# Mutating a minibinder against a CdiI immunity protein

The target was a CdiI immunity protein domain-containing protein from an Acetobacteraceae bacterium.

Target sequence: MLLSHKYPQFSHLLAGYFNPDFTEEYGHYDKALEGFCQDACDYEEIQQTIHEIRSYLHSNPSSEEEIENFMDRLGNHYLYQYDKFTPLTWIHYIENYLQNYLNQHQK

Starting minibinder: MLEALQKLFARAGIELSLKDAATKTYIIRMNGRDHVLTEEQVLSMTDFILRHPKRKFERAGAQ

The two are predicted to dock like this:
Amino acid sequence: MLLSHKYPQFSHLLAGYFNPDFTEEYGHYDKALEGFCQDACDYEEIQQTIHEIRSYLHSNPSSEEEIENFMDRLGNHYLYQYDKFTPLTWIHYIENYLQNYLNQHQK
Amino acid sequence: MLEALQKLFARAGIELSLKDAATKTYIIRMNGRDHVLTEEQVLSMTDFILRHPKRKFERAGAQ
């Protein structure tokens, strides 16, 4: 089974919004994340994305390299190291961004 | 089939070609720049394109 079939929403976010040309399209990672949230057909898609991220982290990945490879396999092409993220801090940044978006918009 | 993937990617404004059949690696061209992708990355992108049939990856100034 493809990794993207186990993590379909997170792969959708990474492959679609952090594609190889994402800097030309969005300019900034916050804008790409905003685009994902605004394009979501409902809040359930965002919730599912958060769930997938949390599920992966609960599997207790053994290294930063494993987390980096996981996101690369799901389609991430954003070079987050240039913005001083590690793989772990970047995946947590995404999780927190999505959760904050839900907290602000579900009420 | 490669032809079907190429047509799908072309619909989204992306040129897809096979780089190495043995390793199943591909090249995509987006807005004049080439990127090497694994088969798994191509299939992830395929899924996105199918879910967004009206989405184009072409920039307005690319002619």

All structures and binding outcomes here were predicted by computer, not measured.

Candidate 1. H52T was predicted to weaken binding. In the starting design, this binder loop histidine lay against target H12 and hydrogen-bonded to it. With the shorter threonine, the complex could not be modelled reliably, which suggested that this parent depended on the histidine pairing. The mutation was dropped.

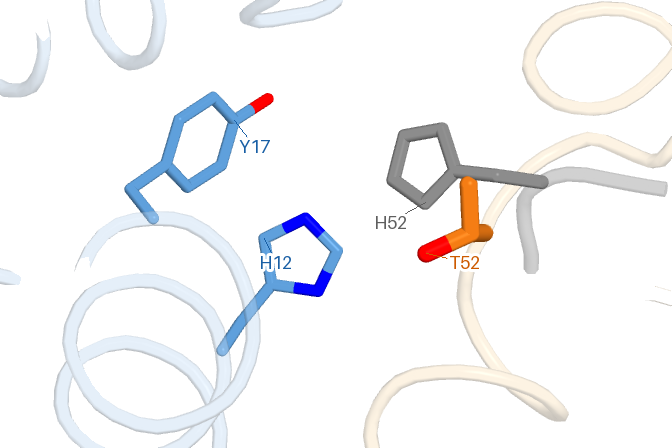
H52T beside target H12 and Y17, with the old side chain in gray, the new one in orange and target residues in blue. Throughout, dashed lines are the polar contacts of just the one model drawn; the description keeps to bonds found in a majority of the models.

Candidate 2. For K7A, no real effect on affinity was expected. Position 7, in the binder's first helix, made no lasting contact with the target as either lysine or alanine. The parent stayed as it was.

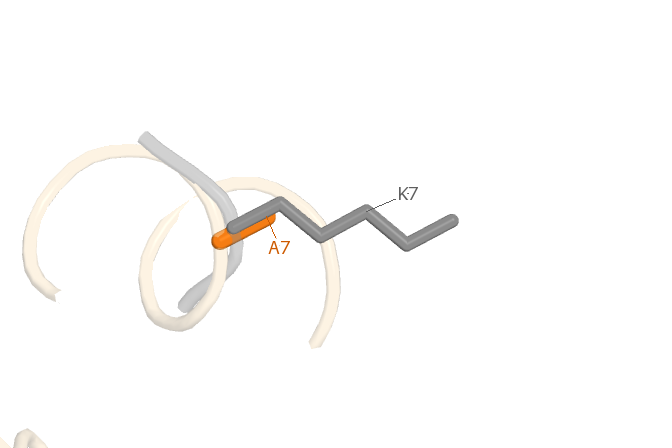
K7A, with no target residue near enough to draw.

Candidate 3. Relative to the parent, R59Q weakened the modelled association. The binder's loop arginine had rested against target E24, forming a salt bridge to its side chain and a hydrogen bond to its backbone. Glutamine left the binding mode uncertain, probably because a shorter, neutral side chain suited this acidic patch less well. R59 was retained.

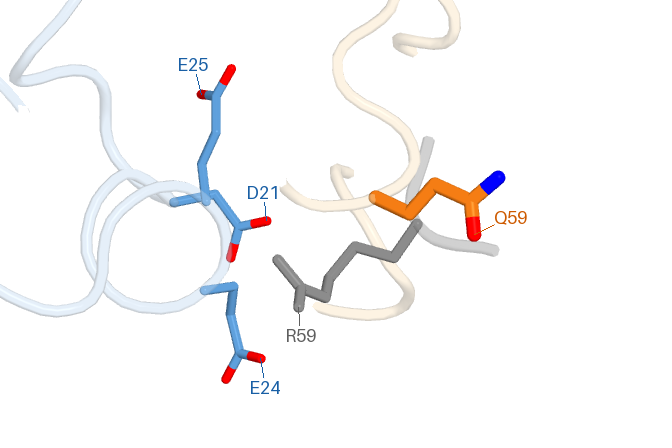
R59Q near target D21, E24 and E25.

Candidate 4. S44A improved predicted binding. The serine, in the binder's second helix, had hydrogen-bonded to target S11, whereas alanine only grazed S4, S11, A15, R73 and L74. Alanine favors helices and has no hydroxyl to satisfy in a tight space, which may have outweighed the lost bond. This became the parent.

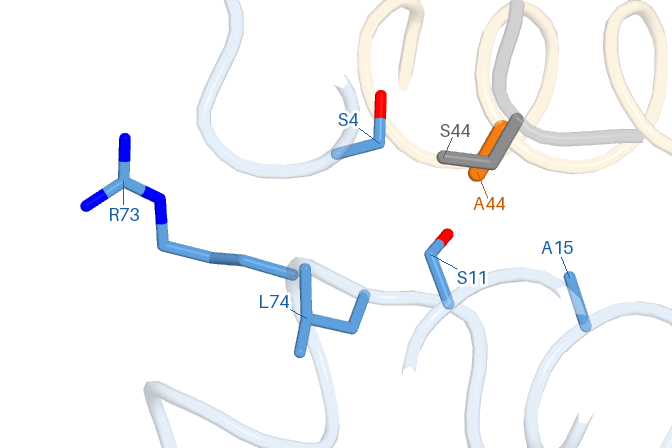
S44A among target S4, S11, A15, R73 and L74.

Candidate 5. The computed effect of I27T with I49L was beneficial. Neither position, in the binder's second strand and second helix respectively, touched the target consistently before or after. Binder N31 also lost its close fit against target D21. The contacts did not explain the gain, and neither mutation could be credited alone. Both were carried forward.

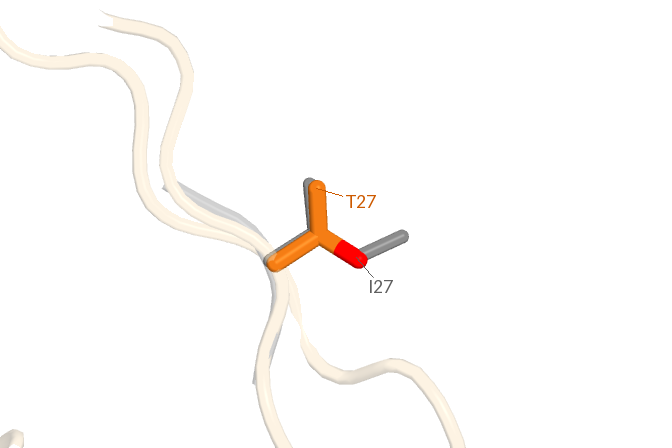
I27T, with no target residue within drawing range.

Candidate 6. Compared with the parent, R33M with E40M greatly weakened the predicted association. R33, in the binder's third strand, had formed a salt bridge with target E24, and E40, in its second helix, another with target R73. Methionine offered length without charge, and no dependable pose emerged. Losing either pairing, or both, could have been responsible. Neither mutation was kept.

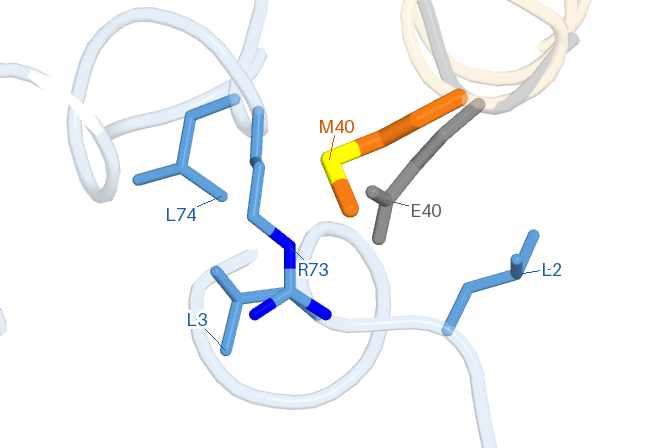
E40M, laid onto the parent's pose, near target L2, L3, R73 and L74.

Candidate 7. L43F had essentially no effect on predicted binding. Leucine and phenylalanine both leaned from the binder's second helix onto target L2, so this hydrophobic contact apparently had room for a ring but no need of one. The parent kept L43.

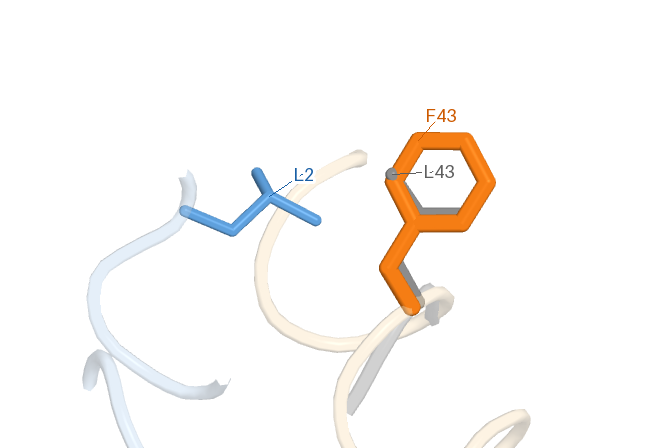
L43F next to target L2.

Candidate 8. The expected effect of F9L on affinity was detrimental. Neither residue at this site in the binder's first helix had a steady target contact. Elsewhere, binder M45 met target P20 and binder R55 gained a hydrogen bond to the backbone of target G16. These additions did not explain the decline, though the smaller leucine may have disturbed the binder's own packing. F9 stayed.

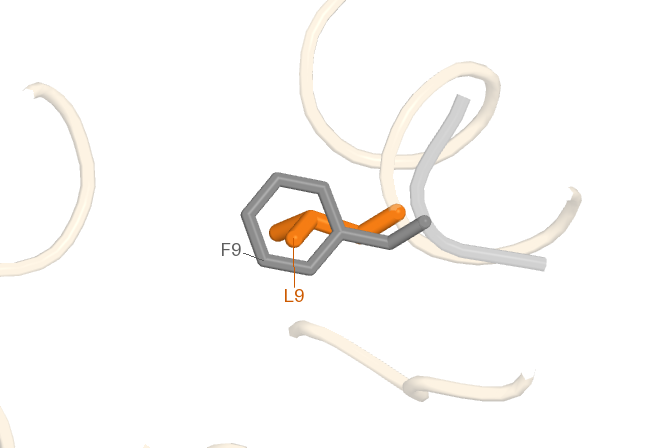
F9L, with no target residue close enough to show.

Candidate 9. Relative to the parent, which now carried S44A, I27T and I49L, H52T strengthened the modelled association. Threonine gave up the histidine's hydrogen bond to target H12 and only brushed that residue. Meanwhile, binder D47 gained a hydrogen bond to target S4, and binder R59 no longer lay against target E24. The same mutation had hurt in candidate 1, so the intervening changes may have let the binder settle without the histidine pairing. This became the new parent.

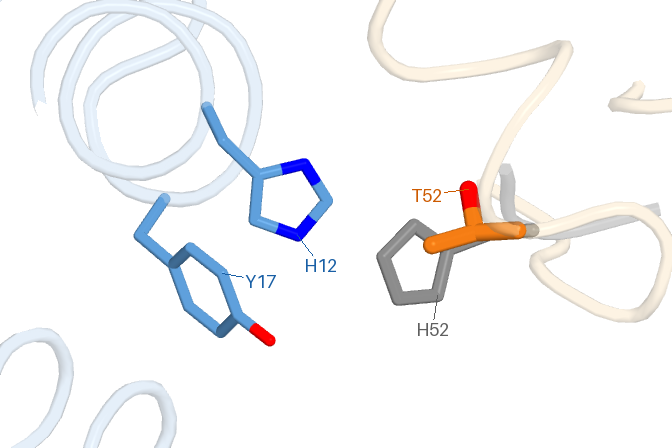
H52T alongside target H12 and Y17.

Candidate 10. Q41V with F57L was predicted to weaken binding severely. Q41, in the binder's second helix, had hydrogen-bonded to the backbone of target D72, while F57, in a binder loop, had covered target N19. Valine's side chain cannot make that bond and leucine lacks a flat aromatic face. The complex became too uncertain to interpret, and the blame could not be divided. Both were discarded.

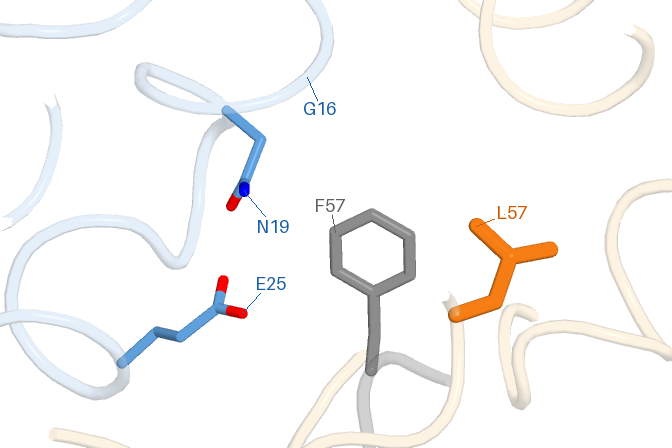
F57L, overlaid on the parent's pose, near target G16, N19 and E25.

Candidate 11. The computed effect of A44P was strongly detrimental. Where alanine had lightly touched the target, proline pressed against L74 and G75. Binder H35 picked up target D21 and binder L37 moved from target H77 to P20, while close contacts from binder M30 to P20 and from binder E40 to target R73 disappeared. Proline lacks the backbone NH that a helix needs, so it probably distorted the second helix and shifted the interface. A44 remained.

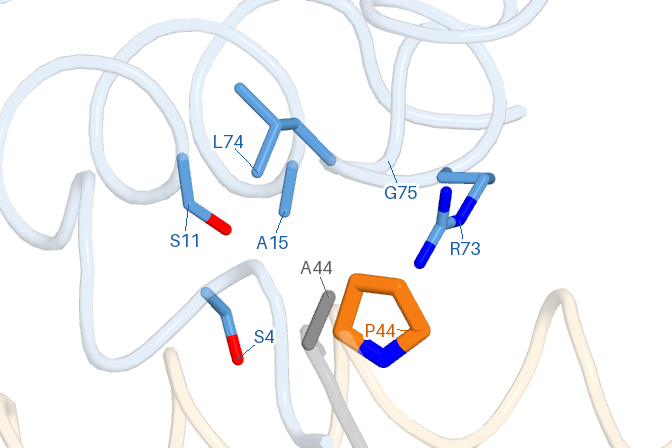
A44P among target S4, S11, A15, R73, L74 and G75.

Candidate 12. Against the parent, D47P with F57M greatly weakened the predicted association. Binder D47 had hydrogen-bonded to target S4 and H5, and binder F57 had rested on target N19. The variant found no trustworthy pose. A proline in the second helix and the loss of the aromatic ring were both plausible causes, and neither change was kept.

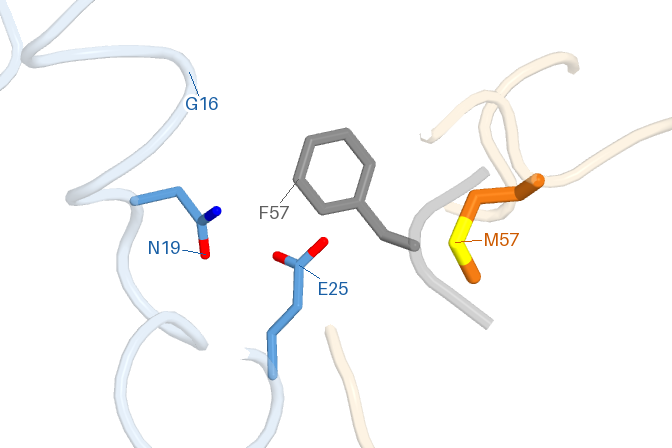
F57M, placed on the parent's pose, near target G16, N19 and E25.

Candidate 13. D47N with R51V sharply reduced predicted binding. Both sat in the binder's second helix. Asparagine kept a hydrogen bond to target S4 and added bonds to its backbone and to S11, but lost H5. Valine still touched target H12, yet lacked the arginine's bond to Q9. The salt bridge from binder R55 to target E25 also vanished, despite new contacts from binder N31 to target D21 and binder A44 to target L74. The lost polar links, or valine's poor fit in a helix, may have mattered, but the mutations were not tested separately. Both were dropped.

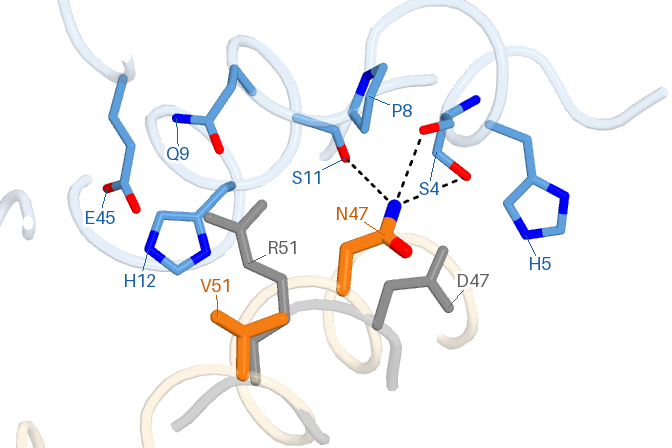
D47N and R51V near target S4, H5, P8, Q9, S11, H12 and E45.

Candidate 14. The expected effect of A44P with D47L on affinity was detrimental. Proline again pressed on target L74 and G75, and the same contacts from binder M30, L37 and E40 were lost as in candidate 11. Leucine merely skimmed target S4, without the aspartate's bonds to S4 and H5. The decline was smaller than with A44P alone, suggesting that D47's bonds were dispensable, at least alongside the proline. The parent was unchanged.

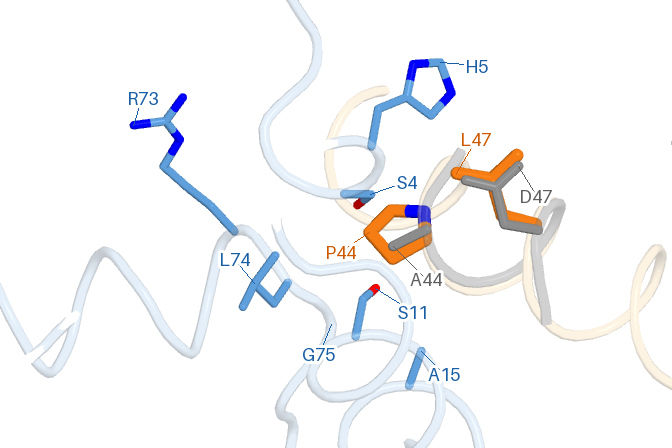
A44P and D47L near target S4, H5, S11, A15, R73, L74 and G75.

Candidate 15. Relative to the parent, H35Y greatly weakened the modelled association. The histidine, in the binder's third strand, had sat against target P20. Tyrosine yielded no credible pose, perhaps because its longer side chain crowded the target's P20–D21 loop. H35 was retained.

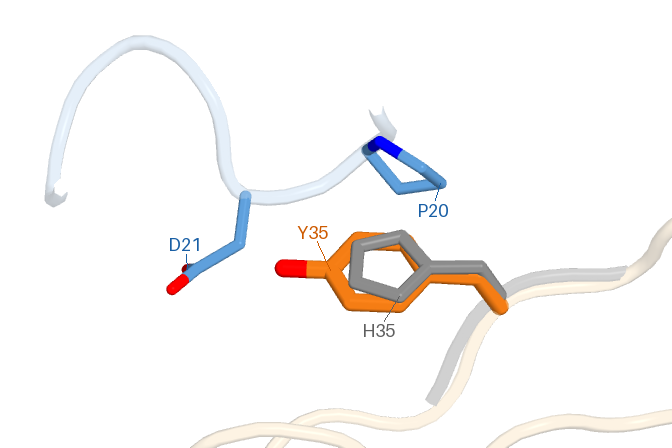
H35Y, superimposed on the parent's pose, beside target P20 and D21.

Candidate 16. F48Q was predicted to weaken binding drastically. From the binder's second helix, the phenylalanine had nestled against target H12, G16 and Y17. Glycine's lack of a side chain leaves a hollow that a ring can fill, and flexible, polar glutamine was probably a poor substitute. The binder could no longer be placed with confidence, and F48 stayed.

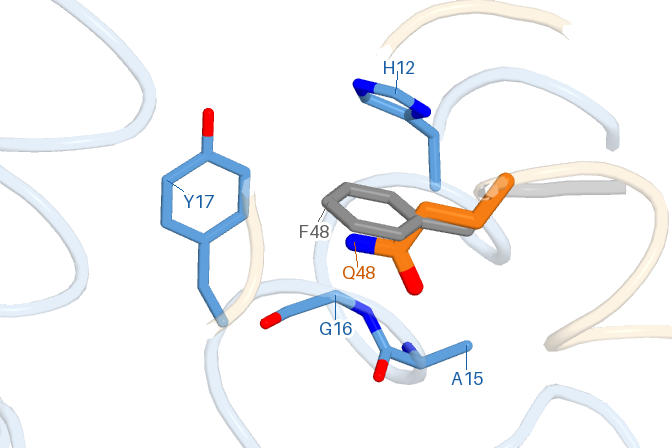
F48Q, laid over the parent's pose, near target H12, A15, G16 and Y17.

The best design was candidate 9, carrying I27T, S44A, I49L and H52T. Its interface was modelled confidently, and its predicted binding was far better than that of the starting design.

Final sequence: MLEALQKLFARAGIELSLKDAATKTYTIRMNGRDHVLTEEQVLAMTDFLLRTPKRKFERAGAQ

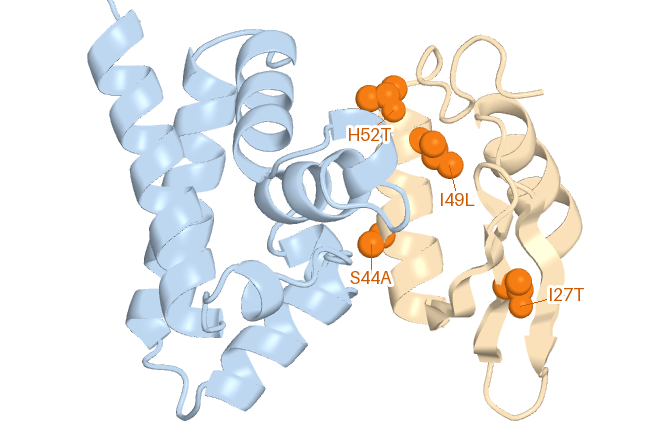
The final complex, with the target in pale blue, the binder in pale orange and the mutated side chains as orange spheres.

On this target, the predictions favored an unbroken binder helix with phenylalanine at 48 against target H12, G16 and Y17, a small alanine at 44, and leucine or phenylalanine at 43 against target L2. Around the target's P20–D21 loop, they favored histidine over tyrosine at binder position 35 and, judging from the starting design, arginine over glutamine at 59, which finally paired with target D21.

Other binder residues were changed only in pairs, so the case for each was less certain: E40 opposite target R73, Q41 at the backbone of D72, D47 at S4 and H5, R51 at Q9 and H12, F57 on N19, and R33, earlier paired with E24. Binder M30, N31, L37 and R55 completed the interface but were never mutated. The modelling argued against proline in the second helix, neutralizing the charged partners and shrinking F9. It favored threonine at binder position 52 only once the changes at 27, 44 and 49 were in place.